# Shaping a minibinder against a DUF6894 protein

A leucine sits midway along a largely hydrophobic strand of our target, a DUF6894 domain-containing protein from Sphingopyxis. Our 70-residue minibinder starts with its helix against this leucine and its neighbours, while binder aspartates pair with target arginines.

Target sequence: MPRYFFHSSSGQRELDDEGVELRDTDAARVEAARYAGHLLGDNPELINDVDTLRVEVTDEDGCLCCAVLVATVDARRKIERPSPQV

Starting binder: SSVRTFRLRLRLRNEDGEIAIIEIDIYVDDDEDDDDELRLVLIFIAPNRPLTDEMLDEAQEIAIEVVLSQ

In silico complex, binder last:
Amino acid sequence: MPRYFFHSSSGQRELDDEGVELRDTDAARVEAARYAGHLLGDNPELINDVDTLRVEVTDEDGCLCCAVLVATVDARRKIERPSPQV
Amino acid sequence: SSVRTFRLRLRLRNEDGEIAIIEIDIYVDDDEDDDDELRLVLIFIAPNRPLTDEMLDEAQEIAIEVVLSQ
């Protein structure tokens, strides 16, 4: 089974030198999402972080197979919606 | 909570003039805030060829821009 490496970044880059054997890139993508969620669960302050949480998945040749980026954005827009008035 | 999904296909040019095609699956979770509509954006990037860090950053910015334009 191919081996995939899950690197994370939330201000500091942490490299994965162990890796995980997974069936294919679809499995690696799902695992990356699970890993990003795990990091958020252990470190909820990342939601308020100045940087995005990034998980980058590479194969044994160092090629980027996929990435998961978690960003919190201010959804408050300059949308003026009139108050319902009688 | 509700989750909206978007799929983008981007064409980014590298320094050699080659075109990298990046497919991005965007998942927007619109829960927990009632007034501010703060969103958690989850972005999956699957390039057809190796990307530089700069190109990956550009793809991320484009994806976030699309979410905000909704």

Nothing here is measured: every structure and every effect on binding is a computational prediction. Each trial alters the incumbent, the best design so far, and is judged against it.

## 1. Q60D

Gln60, on the binder's helix, rests against that leucine, target Leu69. Is binding preserved in the Q60D variant?

Prediction: No, it is greatly reduced, and Gln60 stays.

The variant cannot be placed reliably on the target. Aspartate may be too short to cover Leu69, leaving a charge beside a hydrophobic surface.

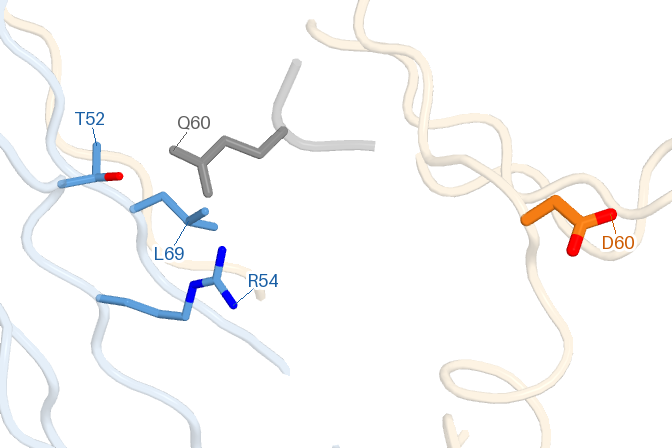
Q60D laid onto the incumbent's pose near target Thr52, Arg54 and Leu69, with the old side chain gray, the new one orange and target residues blue. Only one of the repeated predictions is pictured each time, with dashes for its possible hydrogen bonds; the text counts only contacts that most of the models share.

## 2. I45Q

Ile45, on the binder's third strand, only grazes target Cys65 and Cys66. Would you call I45Q favourable for binding?

Prediction: Yes, favourable. I45Q is carried forward.

Gln45 lies against target Arg29 and hydrogen-bonds to it, while binder Leu51 gains contact with target Cys66. An amide can accept a hydrogen bond from arginine, which probably makes it more useful than a loosely packed isoleucine.

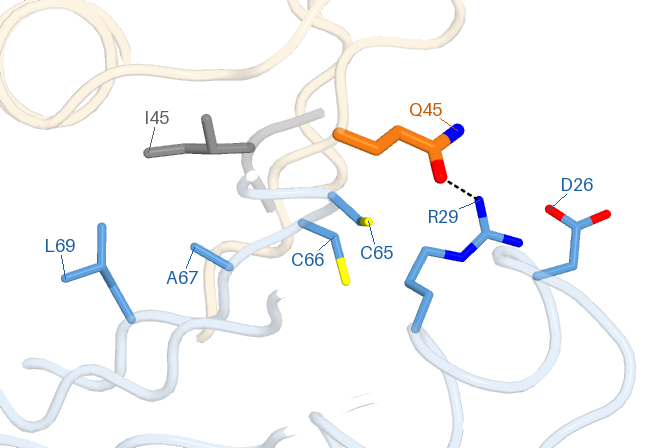
I45Q with target Asp26, Arg29, Cys65, Cys66, Ala67 and Leu69.

## 3. R39K, F44M and S69Q

On the same binder strand, Arg39 brushes target Ala71 and Thr72, while Phe44 pairs backbones with target Ala67 and covers it and Leu69. The binder's helical Ser69 has no steady contact. Do R39K, F44M and S69Q reduce affinity?

Prediction: No, affinity seems steady. The incumbent stands.

Lys39 meets target Ile47, and Gln69 stays free. Met44 keeps the backbone bond and target Leu69 but stops packing against Ala67. Small gains and losses may cancel.

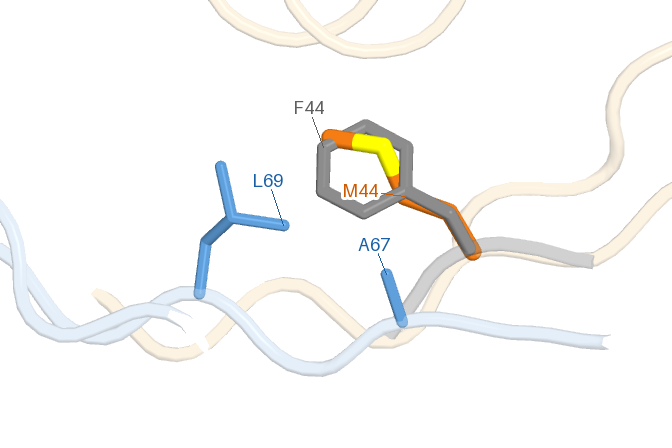
F44M with target Ala67 and Leu69.

## 4. R39H, L42R and Q60E

Binder Arg39 still skims target Ala71 and Thr72. Further along its strand, Leu42 bonds to the backbone of target Leu69 and packs against that residue. Binder Gln60 also touches Leu69 and now hydrogen-bonds to target Arg54. What do R39H, L42R and Q60E mean for target engagement?

Prediction: Probably far weaker engagement. None is kept.

No dependable bound arrangement emerges. Arginine beside hydrophobic Leu69 is a plausible cause, though this trial cannot separate the substitutions.

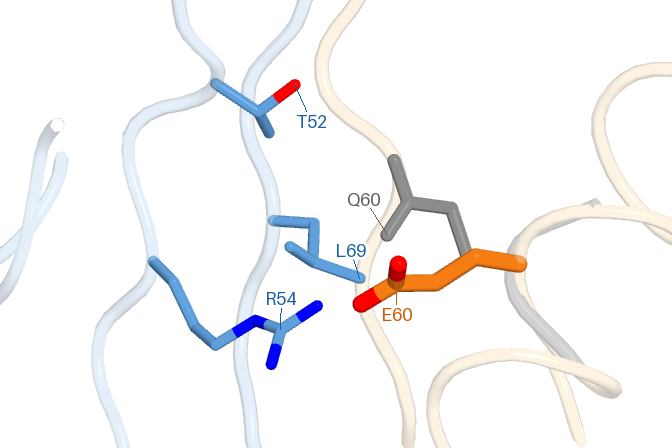
Q60E laid onto the incumbent's pose, with target Thr52, Arg54 and Leu69.

## 5. D36G

Asp36, in a binder loop, bonds to the backbone of target Ala75 and lies against Arg76 in a salt bridge. Imagine changing only this residue, as D36G. How would affinity compare?

Prediction: Roughly unchanged. Asp36 remains.

Gly36 retains only the backbone bond, suggesting that the salt bridge adds little, perhaps because water competes for both charges.

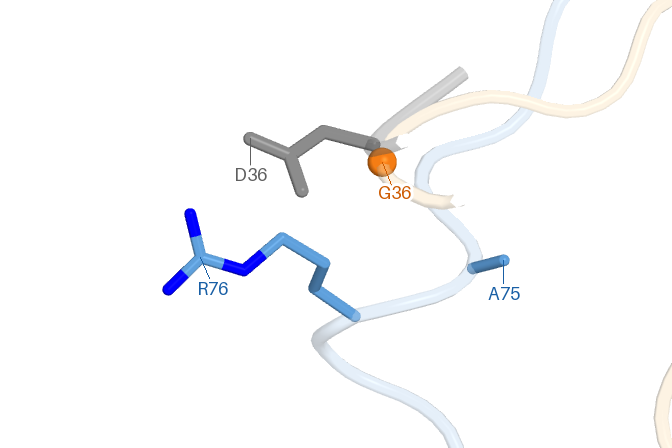
D36G with target Ala75 and Arg76.

## 6. L40D

Leu40, on the binder's third strand, pairs backbones with target Ala71 and leans on Val73. Does L40D impair binding?

Prediction: Yes, severely. Leu40 stays.

The modelled complex becomes too uncertain to assign contacts. Aspartate suits strands poorly and is costly to bury beside valine, and either property could upset the pairing.

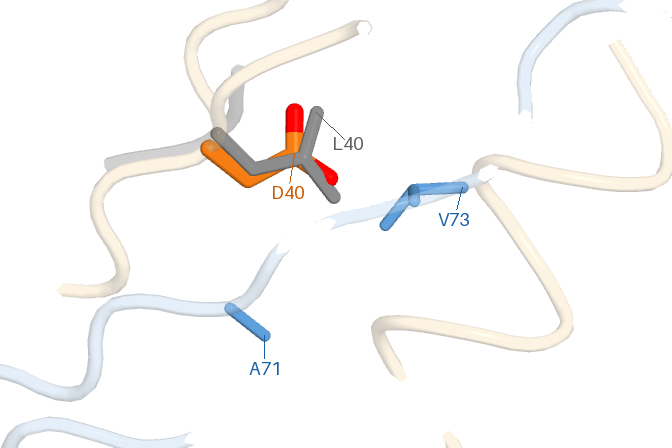
L40D with target Ala71 and Val73.

## 7. L51M

Leu51, in a binder loop, bonds to the backbone of target Leu64 and nestles against Leu64 and Cys66. Is binding preserved with L51M?

Prediction: Preserved and improved. L51M joins the incumbent.

Met51 keeps the same partners. Binder Ala46 gains a backbone bond to target Cys65, and binder Leu56 gains contact with target Glu56. Flexible, unbranched methionine may let this end of the interface settle closer.

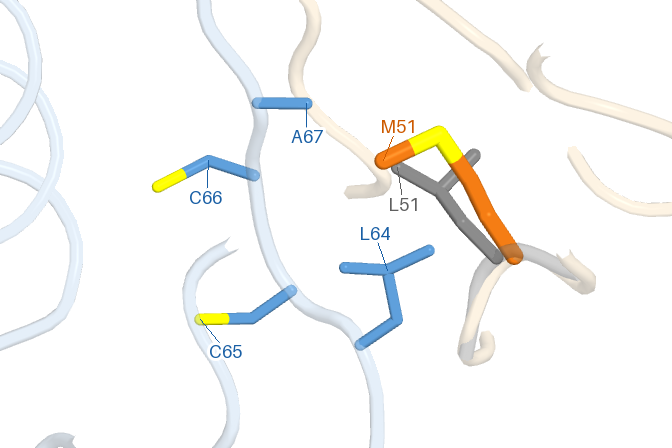
L51M with target Leu64, Cys65, Cys66 and Ala67.

## 8. L42M and Q60E

Binder Leu42 and Gln60 both touch target Leu69, the former also bonding to its backbone and the latter to target Arg54. Could you say whether L42M with Q60E is favourable?

Prediction: Yes, favourable. Both are carried forward.

Met42 preserves leucine's contacts, while Glu60 stays on Leu69 and forms a salt bridge with Arg54. Negative charge is therefore tolerated at binder position 60, so aspartate's trouble probably lies in its shorter reach. Trial 4 now looks less attributable to Q60E, although neither substitution here can claim the gain alone.

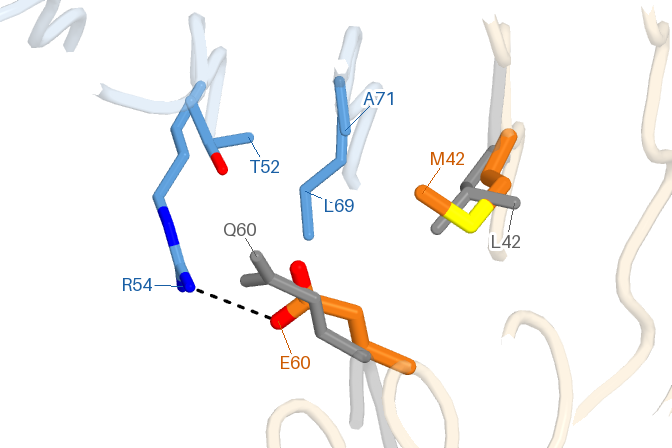
L42M and Q60E with target Thr52, Arg54, Leu69 and Ala71.

## 9. N14G

Asn14, on the binder's first strand, has no lasting target contact. Does N14G reduce affinity?

Prediction: No, affinity seems steady. Asn14 is retained.

Gly14 finds no partner either, as expected away from the interface.

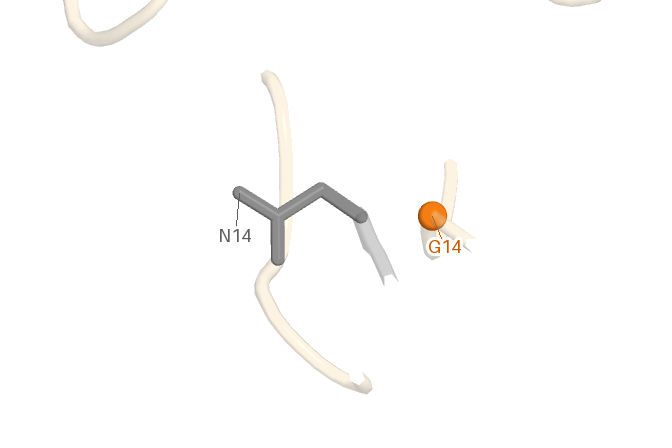
N14G, with no target residue near enough to draw.

## 10. A46I

Ala46, on the binder's third strand, shares a backbone hydrogen bond with target Cys65. What consequence do you expect from A46I?

Prediction: Probably much weaker engagement. Ala46 stays.

Ile46 presses on target Leu64 and Cys66 but loses the backbone bond. Binder Pro50 leaves target Cys63, and binder Met51 loses both its backbone bond to Leu64 and its contact with Cys66. The bulkier side chain seems to wedge the loop away.

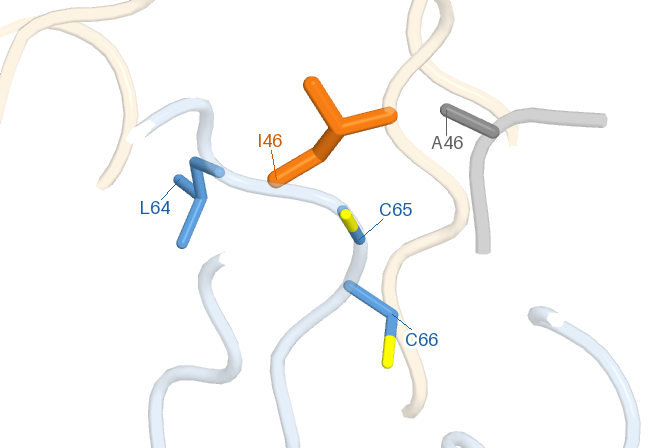
A46I with target Leu64, Cys65 and Cys66.

## 11. E37R, R39H and S69A

On the binder's third strand, Glu37 touches target Thr72 and Arg39 now touches target Ile47. Binder Ser69 remains free. Picture the incumbent with E37R, R39H and S69A. How would its affinity compare?

Prediction: Higher affinity. All three are adopted.

Arg37 keeps Thr72 and hydrogen-bonds to target Asn48. His39 keeps Ile47 and adds packing and a hydrogen bond with Thr72. Binder Leu38 gains contact with target Val73, while Ala69 has no partner. The new hydrogen bonds plausibly secure this end of the strand, but the credit belongs to the set.

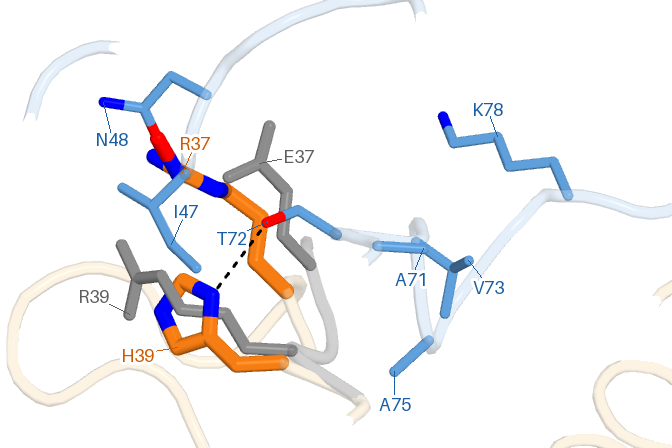
E37R and R39H with target residues including Ile47, Asn48, Thr72 and Val73.

## 12. D36H, L38G and I64H

Binder Asp36 holds target Ala75 and Arg76. Leu38, on the binder strand, pairs backbones with target Val73 and covers it and Ala75, while Ile64 reaches Val73 from the binder helix. Do D36H, L38G and I64H impair binding?

Prediction: Yes, greatly. The incumbent stands.

The backbone bonds at both positions 36 and 38 survive. His36 touches Ala75 and Arg76 without a salt bridge, Gly38 has no side chain to pack, and His64 merely grazes target Ala71. Binder His39 loses target Thr72, and binder Leu56 trades target Leu69 for Arg54. Since removing the Asp36 side chain is tolerated, uncovering Val73 is the likelier cause.

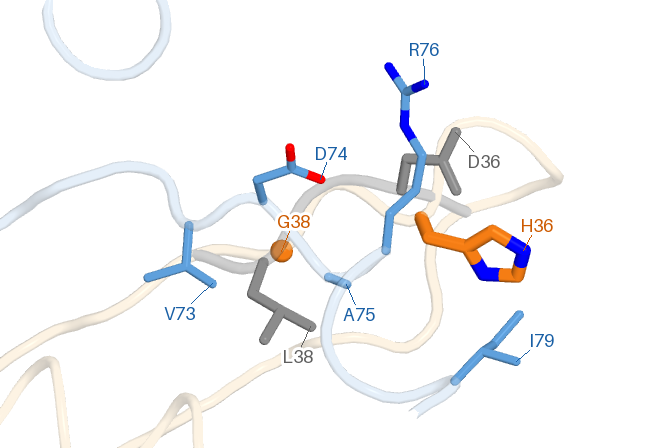
D36H and L38G with target Val73, Asp74, Ala75, Arg76 and Ile79.

## 13. L56F

Leu56, on the binder helix, fits among target Glu56, Leu64, Ala67 and Leu69. Is binding preserved with L56F?

Prediction: No, it is reduced. Leu56 stays.

Phe56 touches the same residues, but binder Asp57 loses its salt bridge to target Arg54, and binder Ile64 leaves target Val73. Binder Asp53 also parts from the like-charged target Glu56. The larger ring probably displaces the helix.

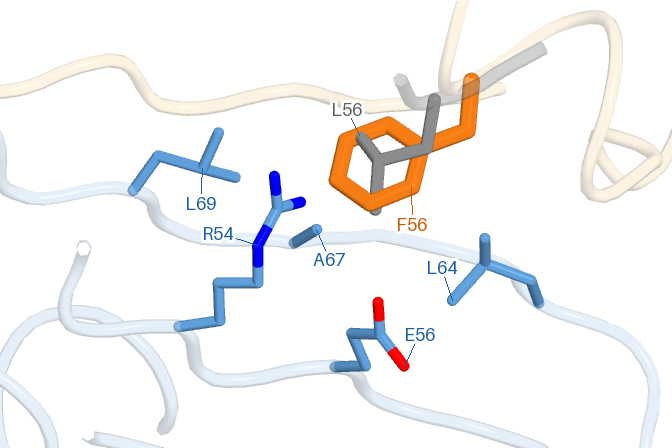
L56F with target Arg54, Glu56, Leu64, Ala67 and Leu69.

## 14. D53S and Q70N

Asp53, on the binder helix, puts its negative charge near target Glu56, and the binder's terminal Gln70 has no stable contact. Would you judge D53S with Q70N favourable?

Prediction: Neutral, neither favourable nor harmful. Neither is kept.

Ser53 removes the like-charge pairing and brushes target Leu64, while Asn70 stays free. Any repulsion is presumably weak.

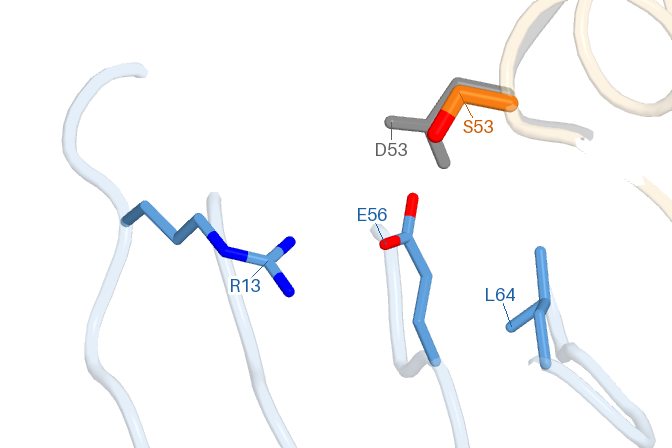
D53S with target Arg13, Glu56 and Leu64.

## 15. E15K, E23D and T52S

Binder Glu15, in a loop, and Glu23, on the second strand, lack steady target partners. Thr52, in another binder loop, skims target Leu64. Do E15K, E23D and T52S reduce affinity?

Prediction: No, it seems to hold steady. The incumbent is unchanged.

Ser52 still skims Leu64, and Lys15 and Asp23 stay unengaged. These positions appear too peripheral to matter much.

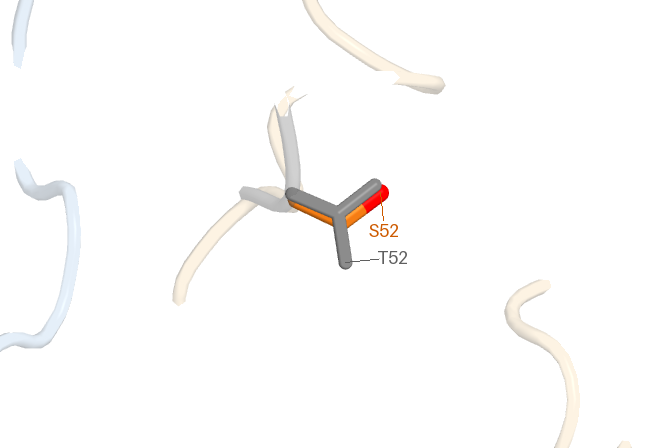
T52S, with no target residue close enough to show.

## 16. D36N and I64V

Binder Asp36 still bonds to target Ala75 and Arg76, and binder Ile64 rests on target Val73. What follows for engagement from D36N and I64V?

Prediction: Probably no change. Neither is adopted.

Asn36 gives up only the salt bridge, and Val64 scarcely reaches Val73. Looser contact may be affordable while binder Leu38 remains to cover that valine.

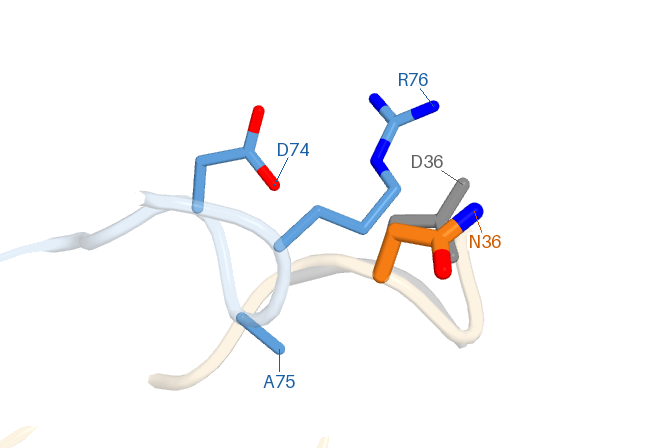
D36N with target Asp74, Ala75 and Arg76.

## What this target wants

The best design comes from trial 11 and carries E37R, R39H, L42M, I45Q, L51M, Q60E and S69A. Its modelled interface is confident, and it is predicted to bind far better than the start.

Final binder: SSVRTFRLRLRLRNEDGEIAIIEIDIYVDDDEDDDDRLHLVMIFQAPNRPMTDEMLDEAEEIAIEVVLAQ

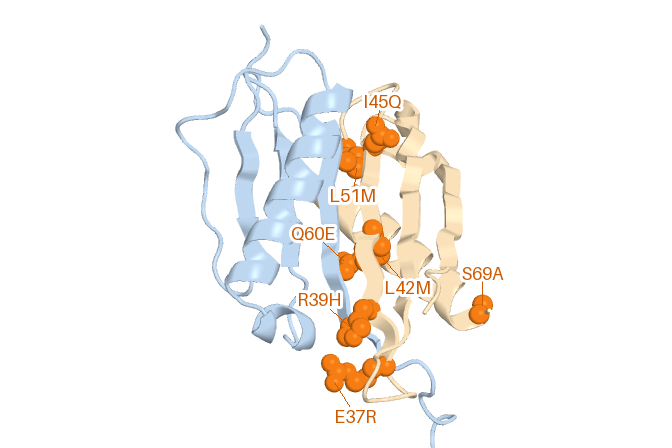
The whole final complex, target pale blue and binder pale orange, with side chains that differ from the start as orange spheres.

The predictions favour a binder that extends the target's sheet. Binder positions 36, 38, 40, 42, 44 and 46 pair backbones with target Ala75, Val73, Ala71, Leu69, Ala67 and Cys65, and binder Met51 continues onto target Leu64. Hydrophobic binder side chains suit this seam: leucine at 38 and 40, methionine or leucine at 42, phenylalanine or perhaps methionine at 44, a small alanine at 46 and methionine at 51.

Polar binder residues are favoured along the flanks: Gln45 against target Arg29 and, tested together, Arg37 and His39 near target Ile47, Asn48 and Thr72. The binder helix does best with leucine at 56 and a long polar side chain at 60. In the final model, binder Glu60 covers target Leu69 and hydrogen-bonds to target Thr52, leaving the Arg54 salt bridge to binder Asp57.

Changing the charge at binder position 36 or 53 makes little predicted difference. The predictions disfavour aspartate at 40 or 60, extra bulk at 46 or 56 and, less certainly, arginine at 42 or stripping the hydrophobic cover from target Val73.